The target is the copper chaperone PCu(A)C from Oceanospirillaceae.

Target sequence: MKKLLIACSLFTSASLFACEDLHIVDPYARAMPPGQPNSAAFMTLSNHGKTDVAIVSAQSSVSEVTELHTHTEVDGVMQMRQIAQIDIPAETDVHLEPGGLHVMLIGLKTTLTEGEEIDLTLNLSDGTEKQLSIPVRQVMPMRSAEHGHGHSHSHKHSH

Starting binder sequence: MSRIERRFRGFLRPFFYFMRHNRSFREAFFRTLRRYRGLSEDEILEIAIDVMEDFLYDYYYRR

The two are predicted to dock like this:
Amino acid sequence: MKKLLIACSLFTSASLFACEDLHIVDPYARAMPPGQPNSAAFMTLSNHGKTDVAIVSAQSSVSEVTELHTHTEVDGVMQMRQIAQIDIPAETDVHLEPGGLHVMLIGLKTTLTEGEEIDLTLNLSDGTEKQLSIPVRQVMPMRSAEHGHGHSHSHKHSH
Amino acid sequence: MSRIERRFRGFLRPFFYFMRHNRSFREAFFRTLRRYRGLSEDEILEIAIDVMEDFLYDYYYRR
Repeated sequence: MKKLLIACSLFTSASLFACEDLHIVDPYARAMPPGQPNSAAFMTLSNHGKTDVAIVSAQSSVSEVTELHTHTEVDGVMQMRQIAQIDIPAETDVHLEPGGLHVMLIGLKTTLTEGEEIDLTLNLSDGTEKQLSIPVRQVMPMRSAEHGHGHSHSHKHSH
Repeated sequence: MSRIERRFRGFLRPFFYFMRHNRSFREAFFRTLRRYRGLSEDEILEIAIDVMEDFLYDYYYRR
């Protein structure tokens, strides 16, 4: 009994720790021309904890619907498919990237313009959430990544 | 075959569909290509996949 009560208290604190152990790295949404009805968000999900977590849903005020998607191959053609959750196993990184796993922003209520930020909330399997403000970016070639993470505050100590 | 070439092959059908039928896709794709100098083949394929993502929802869920 006392072990179970302590475990429940620690489990409540562990829910907070699990949230802190999942890091959202380089999140962004895609800039789109006016009138484009949909966009997507991308990021790296880094689970530093010892417990598996998942994203079970997401929302943004800029879209009517926000869904979790992946790509699967059917008859030699890639197909976009809605999925129930994005699993992030303990001590792994999961990449949300174009042509793979992603957050789909459906029915945009506003134009996503480069240089602005939008809200994105990720609901986790442990009942917690990550509330993000993410930049809107245009497509860039991979060569730009040589500047470090560029998407965070800095990549060098000399600054 | 590079990793990006293999990934792009899975999107060949929608890519050629957008190239033939979607002016907004062509404009977005070529505008991006013109913005940068000296793009490698792999960089061009990455750009193609990246630009396509925004158009793929309608491709898969609309006729």

Every structure and binding outcome described here is computed, and none is measured.

The first mutant has methionine in place of Gly10, in the binder's first helix, where the glycine forms a backbone hydrogen bond with the target's Met78. Provided this methionine is present, the binder's predicted hold on the target loosens greatly. The mutant has no reliable bound structure. A long, flexible side chain may be awkward so near the target's backbone, and the starting design remains the parent.

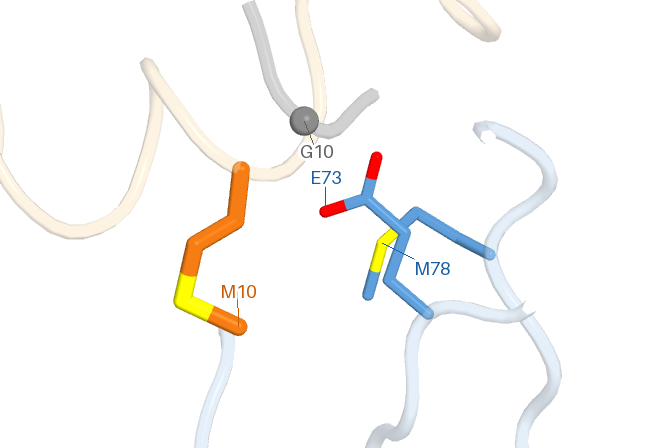
Methionine in place of Gly10 near the target's Glu73 and Met78, with the old residue gray, the new one orange and the target's residues blue. Each close-up shows one of several predicted models, with close polar atoms joined by dashes; the text counts only contacts that most of the models share.

The next mutant alters the third helix, with asparagine in place of Glu43, leucine in place of Ile49 and tryptophan in place of Tyr57. On the target, Glu43 forms a salt bridge with Arg143, Ile49 touches Pro98, and Tyr57 lies against His69, Met80, Met104 and Ile106. With these substitutions, predicted affinity falls steeply, and no dependable placement emerges. Asparagine lacks the charge for a salt bridge and tryptophan may crowd the tyrosine's site, but neither is tested alone. The parent stands.

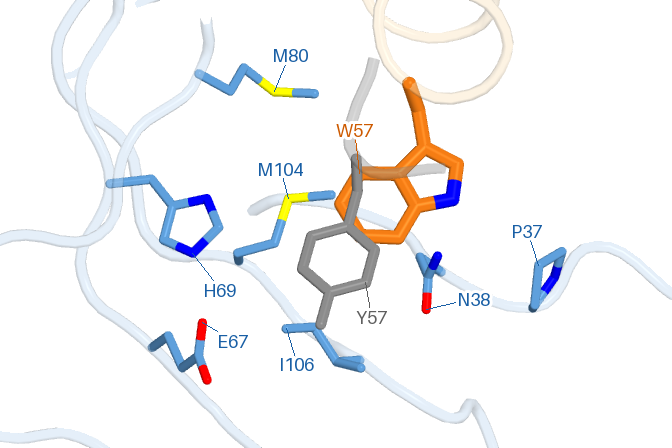
Tryptophan in place of Tyr57, among target residues including His69, Met80, Met104 and Ile106.

Also in the third helix, isoleucine is tried in place of Glu46, which rests on the target's Met142, together with methionine in place of Phe55, which grazes its Gln36. Were the binder to take on both, the expected result would be a large loss of binding. How this mutant would bind is uncertain, and the modest contacts of the old residues do not explain the loss. Neither substitution is kept.

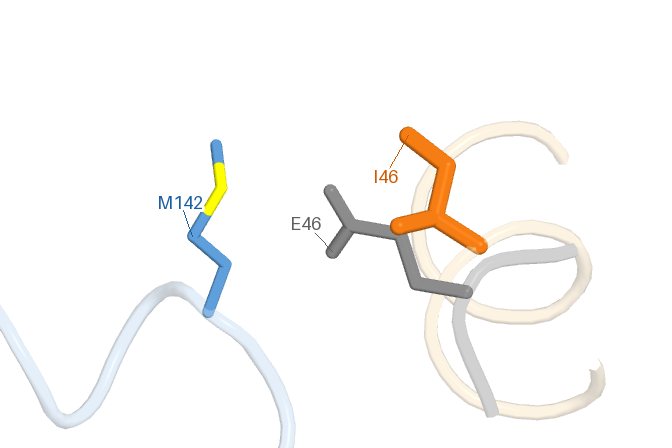
Isoleucine in place of Glu46 near the target's Met142, with the mutant laid onto the parent's pose.

Another mutant has only tyrosine in place of Phe55, the ring that brushes the target's Gln36. Against the target, it is predicted to perform better than the parent. Tyr55 now packs against Gln36. Tyrosine keeps the aromatic ring and adds a hydroxyl, which plausibly suits a polar neighbor, although no new hydrogen bond appears. This mutant becomes the parent.

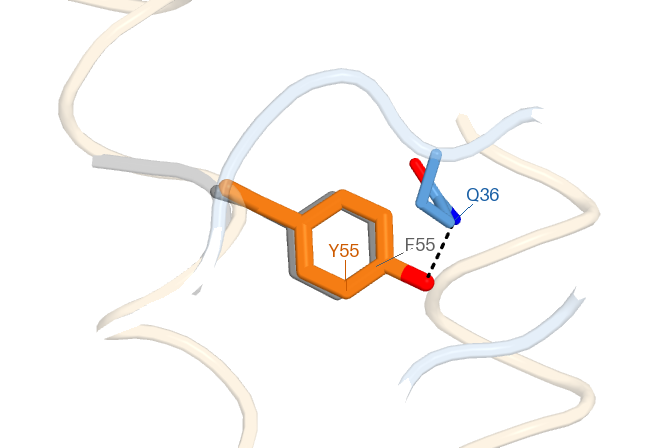
Tyrosine in place of Phe55, beside the target's Gln36.

Next comes leucine in place of Gly10, the backbone partner of the target's Met78. Provided the leucine is present, the modelled hold loosens. The backbone bond survives, Leu10 packs against the target's Glu73, Gly76 and Met78, and the binder's Tyr61 gains a hydrogen bond to the backbone of the target's Gln82. These added contacts do not explain the decline, though the added bulk may fit poorly with the rest of this parent, which is retained.

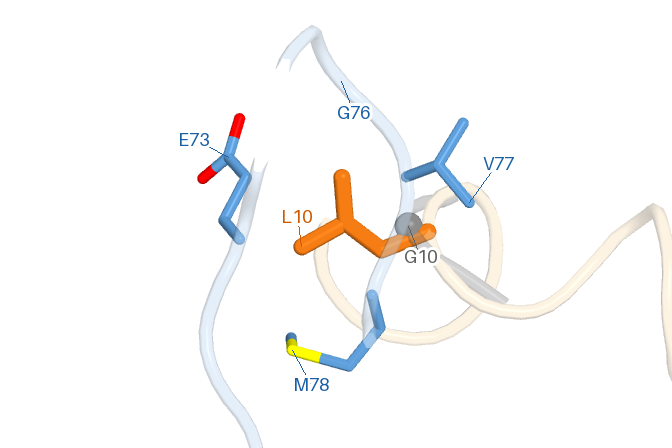
Leucine in place of Gly10, with the target's Glu73, Gly76, Val77 and Met78.

In the second helix, glutamate is put in place of Ala28, which has no lasting target contact, and valine in place of Thr32, which touches the target's Val139. With this pair, predicted affinity rises. Glu28 lightly touches the target's Pro33, and Val32 keeps the contact with Val139. Exchanging a hydroxyl for a methyl group may suit that nonpolar neighbor, but the gain cannot be assigned to either substitution. Both pass into the new parent.

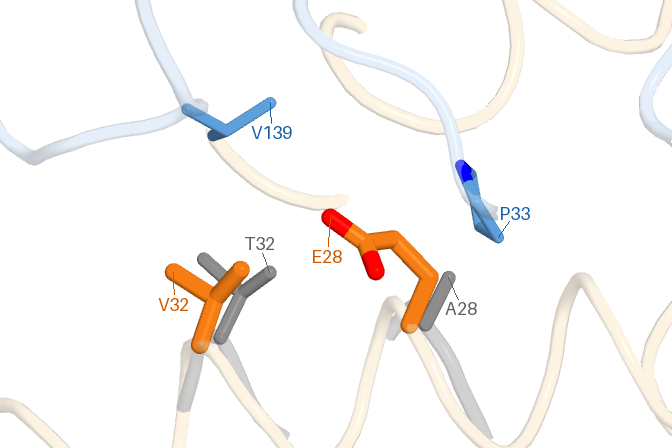
Glutamate in place of Ala28 and valine in place of Thr32, with the target's Pro33 and Val139.

The following mutant has alanine in place of Val32, tyrosine in place of Arg37 and aspartate in place of Glu46. Val32 touches the target's Val139, Arg37 in the loop after the second helix makes a backbone hydrogen bond to its Arg143, and Glu46 has no persistent contact in this parent. Were the binder to take on all three, a large loss of binding would be expected. No trustworthy complex is obtained. Alanine may be too short to cover Val139, but either of the other substitutions could be responsible, and all are dropped.

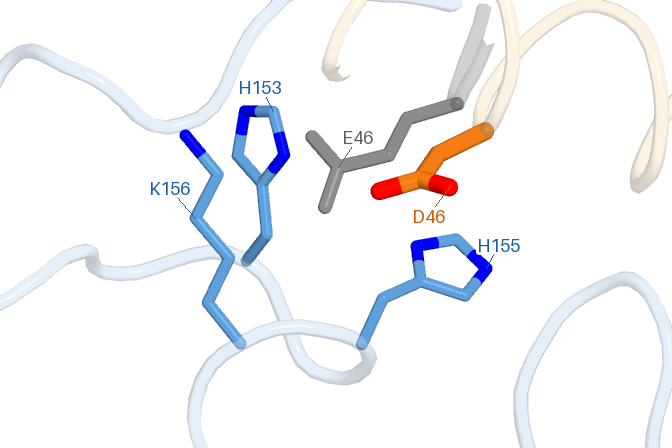
Aspartate in place of Glu46, with the mutant laid onto the parent's pose and the target's His153, His155 and Lys156 drawn.

Leucine in place of Gly10 is now combined with valine in place of Ile47 and proline in place of Asp54, both in the third helix. On the target, Gly10 bonds to the backbone of Met78 and Ile47 touches Val139. Asp54 packs against Arg30 and Met32, with a salt bridge to Arg30 and a backbone hydrogen bond to Gln36. Against the target, this mutant is predicted to perform far better than the parent.

Leu10 again keeps the backbone bond and touches the target's Glu73, Gly76 and Met78. Val47 meets its Pro141, and Pro54 lies against its Arg30, Met32 and Ser39, without the salt bridge. Elsewhere, the binder's Val32 reaches the target's Pro141 and Leu56 reaches its Met80, while Tyr55 leaves its Gln36. Proline usually disturbs a helix, but here its compact ring may help the binder settle into better nonpolar packing. Since leucine alone lowered predicted binding in an earlier parent, its value probably depends on context, and no single substitution can be credited. All three enter the new parent.

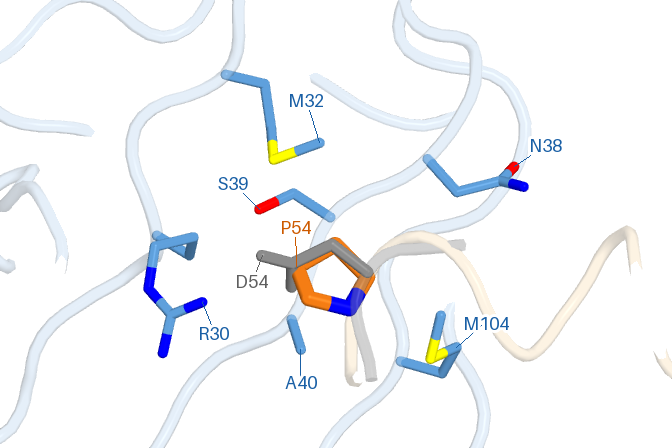
Proline in place of Asp54, among target residues including Arg30, Met32 and Ser39.

In the first helix, proline is tried in place of Arg13, which only skims the target's Val77. Provided the proline is present, the predicted hold stays about the same. Pro13 packs against Val77, but this small nonpolar contact apparently adds little, and the parent is unchanged.

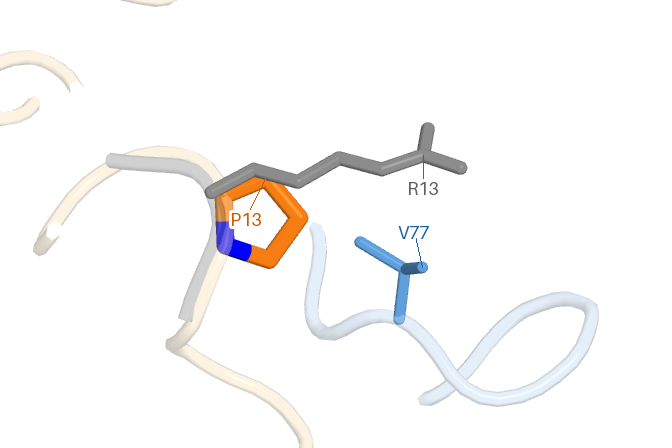
Proline in place of Arg13, beside the target's Val77.

Another mutant has valine in place of Arg13, serine in place of the loop residue Tyr36, and glutamine in place of Asp50 in the third helix. On the target, Arg13 skims Val77 and Tyr36 covers Met140 and Pro141. Asp50 touches Pro98 and Val139 and holds Arg30 through both a salt bridge and a backbone hydrogen bond. With these substitutions, computed affinity stays roughly where it was.

Val13 makes no lasting contact, and Ser36 only brushes the target's Pro141 and Arg143. Gln50 loses the salt bridge, keeps its other contacts and adds a hydrogen bond to the backbone of the target's Met140. The binder's Glu28 now pairs with the target's Arg30, and Glu46 packs against its Met142 and bonds to that residue's backbone. Gains may offset losses, and the parent stands.

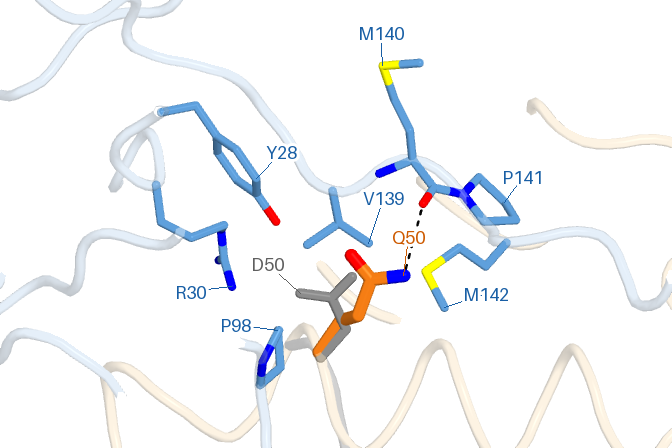
Glutamine in place of Asp50, among target residues including Arg30, Pro98, Val139 and Met140.

Alanine is then put in place of Asp50, the salt-bridge partner of the target's Arg30. Were the binder to take on this substitution, essentially no change in binding would be expected. Ala50 retains the backbone bond and the packing on the target's Pro98 and Val139. The binder's Arg7 loses a hydrogen bond to the backbone of Pro98, and Tyr60 leaves the target's Gln79. Glu28 again pairs with Arg30, which may explain why the charge at position 50 is dispensable. The parent is kept.

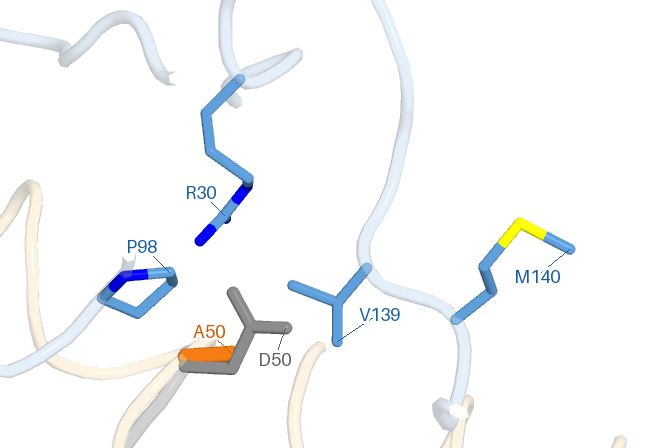
Alanine in place of Asp50, with the target's Arg30, Pro98, Val139 and Met140.

The next mutant has isoleucine in place of Glu53 and valine in place of Tyr57, both in the third helix. Glu53 packs against the target's Phe42, His71, Pro98 and His102, and hydrogen bonds to both histidines and the backbone of Gly99. Tyr57 spans the target's Asn38, His69, Met80, Met104 and Ile106. Against the target, this mutant is predicted to perform worse than the parent.

Ile53 gives up the hydrogen bonds and the contact with His71, while Val57 no longer reaches His69 or Met80. The binder's Tyr61 picks up His69, but its Arg7 stops packing on Gly99. The site likely prefers a hydrogen-bond acceptor at 53 and a broad ring at 57, though the two effects are not separated. Both substitutions are discarded.

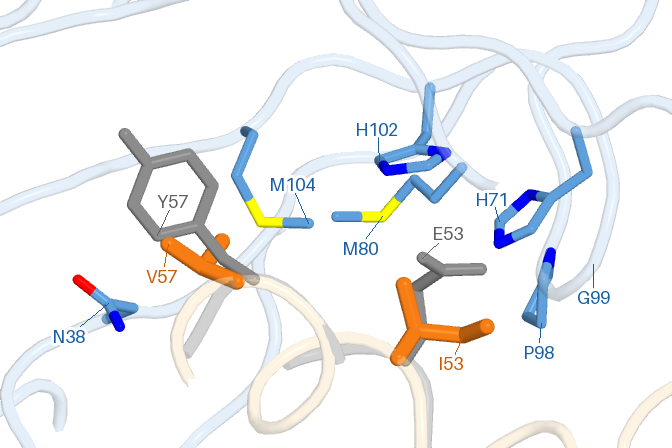
Isoleucine in place of Glu53 and valine in place of Tyr57, with target residues including His71, Met80, His102 and Met104.

Proline in place of Arg13, which skims the target's Val77, is now paired with alanine in place of Asp50, which binds its Arg30. Provided both are present, the modelled hold remains much as before. Pro13 touches Val77, Ala50 keeps the packing and backbone bond, and the binder's Glu28 supplies the salt bridge to Arg30. The two seem as neutral together as apart, and the parent stays.

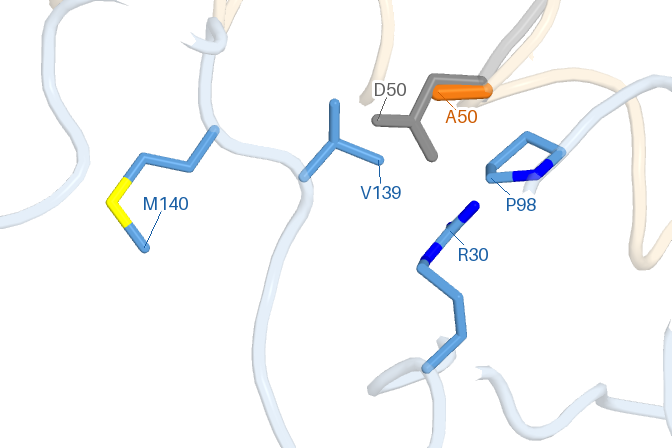
Alanine in place of Asp50, near the target's Arg30, Pro98, Val139 and Met140.

A further mutant combines leucine in place of Arg7 with proline in place of Arg13. In the first helix, Arg7 touches the target's Gly99 and hydrogen bonds to the backbone of its Pro98 and Gly99, while Arg13 skims its Val77. With this pair, predicted affinity is about unchanged. Leu7 merely grazes the target's Met78 and Gly99, Pro13 packs against Val77, and the binder's Asp50 loses its backbone bond to the target's Arg30. The lost bonds seem to contribute little overall. The parent is retained.

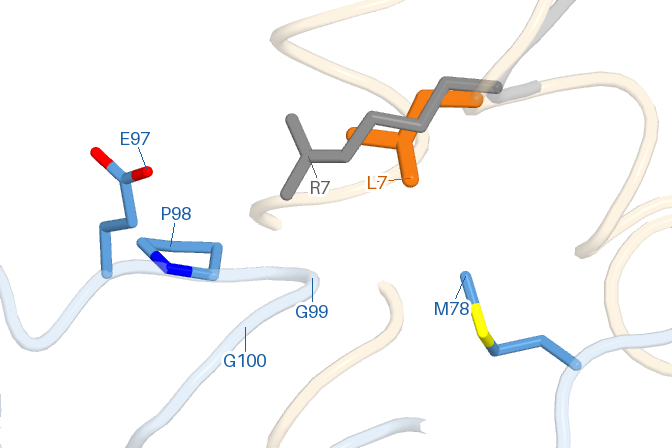
Leucine in place of Arg7, with target residues including Met78, Pro98 and Gly99.

Alanine in place of Ser24, in the second helix, is tried with glutamate in place of Asp58, in the third. The old residues hydrogen bond to the target's Gln36 and Asn38, respectively. Were the binder to take on both, little change in binding would be expected. The bonds give way to packing, Ala24 on the target's Pro33 and Glu58 on its Pro37. Water competes for exposed hydrogen bonds, which could make such an exchange nearly even. Neither substitution is adopted.

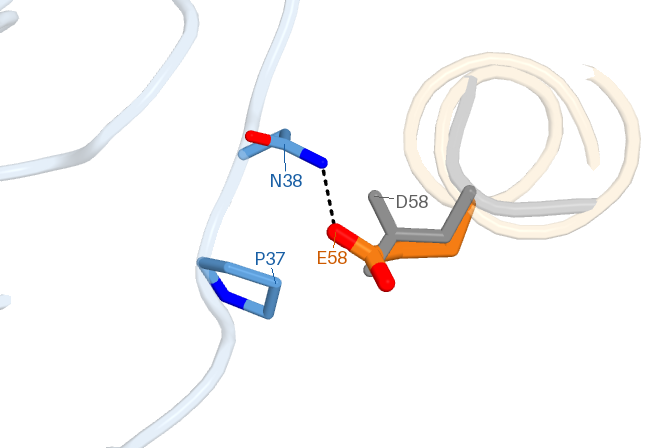
Glutamate in place of Asp58, with the target's Pro37 and Asn38.

Threonine is then restored in place of Val32, which touches the target's Val139 and Pro141. Against the target, this mutant is predicted to perform on par with the parent. Thr32 keeps only the Val139 contact. The two side chains share a branched shape, which may matter more than polarity in this parent. Valine stays.

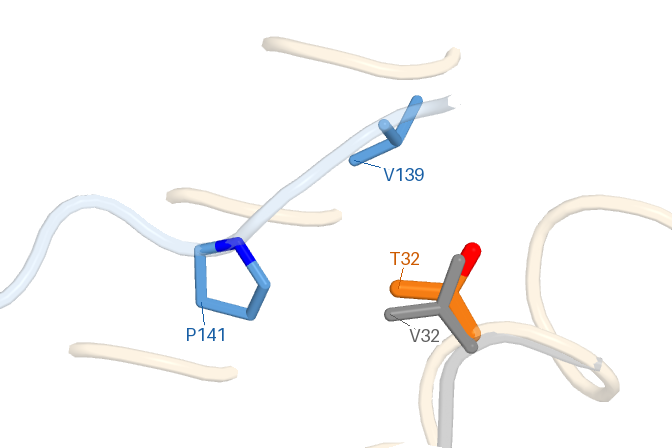
Threonine in place of Val32, with the target's Val139 and Pro141.

Leucine is also tried alone in place of Arg7, which bonds to the backbone of the target's Pro98 and Gly99. Provided the leucine is present, the computed hold is about the same. Leu7 makes only glancing contact with the target's Met78 and Gly99, suggesting that the arginine's bonds are dispensable even without Pro13. The parent stands.

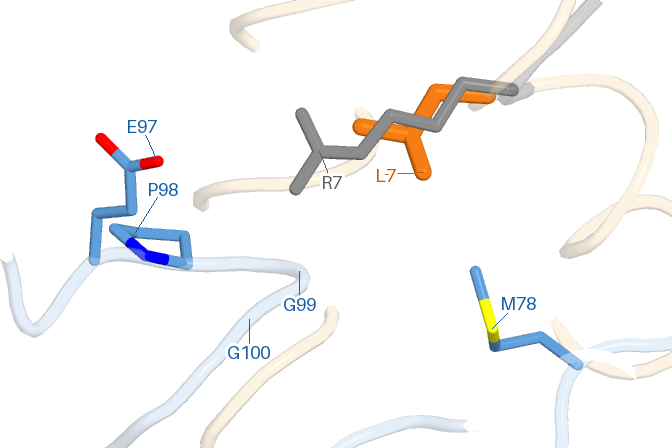
Leucine in place of Arg7, near the target's Met78, Glu97, Pro98, Gly99 and Gly100.

The best design is therefore the parent carrying Leu10, Glu28, Val32, Val47, Pro54 and Tyr55. Its interface is modelled with confidence, and it is predicted to bind far better than the starting design.

Final binder sequence: MSRIERRFRLFLRPFFYFMRHNRSFREEFFRVLRRYRGLSEDEILEVAIDVMEPYLYDYYYRR

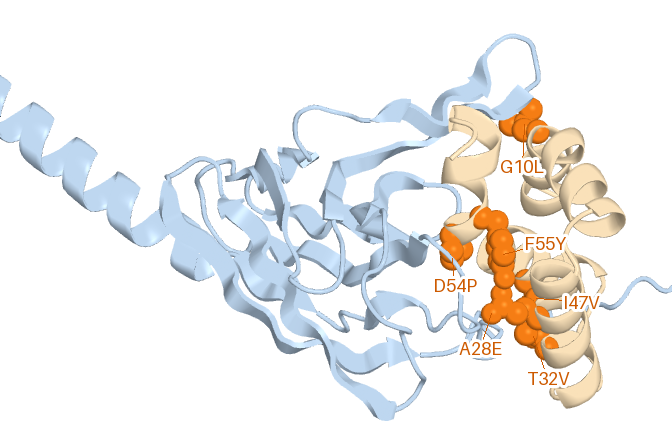
The final complex, with the target pale blue, the binder pale orange and the side chains that differ from the start as orange spheres.

The predictions favor a binder whose third helix carries the interface. They favor glutamate at 53, bonding to the target's His71, His102 and Gly99, and tyrosine at 57, spread over its His69, Met80, Met104 and Ile106. Tyrosine at 55, which ends up against the target's Met32, is the only substitution that improves predicted binding alone. Leu10, Val47 and Pro54 are favored as a set, packing on the target's Met78, Pro141 and Met32, respectively. The backbones of the target's Met78 and Met80 also receive hydrogen bonds from the binder's Tyr60 and Tyr61, which are never varied.

Binder position 32 accepts valine or threonine beside the target's Val139, and positions 7, 13 and 50 tolerate quite different side chains, with Glu28 able to pair with the target's Arg30 when Asp50 is replaced. The predictions disfavor enlarging Gly10 on its own and replacing Glu53 and Tyr57 together with branched nonpolar residues. They also counsel caution with tryptophan at 57, alanine at 32, loss of the charge at 43 and changes at 46, although each appears only alongside other substitutions.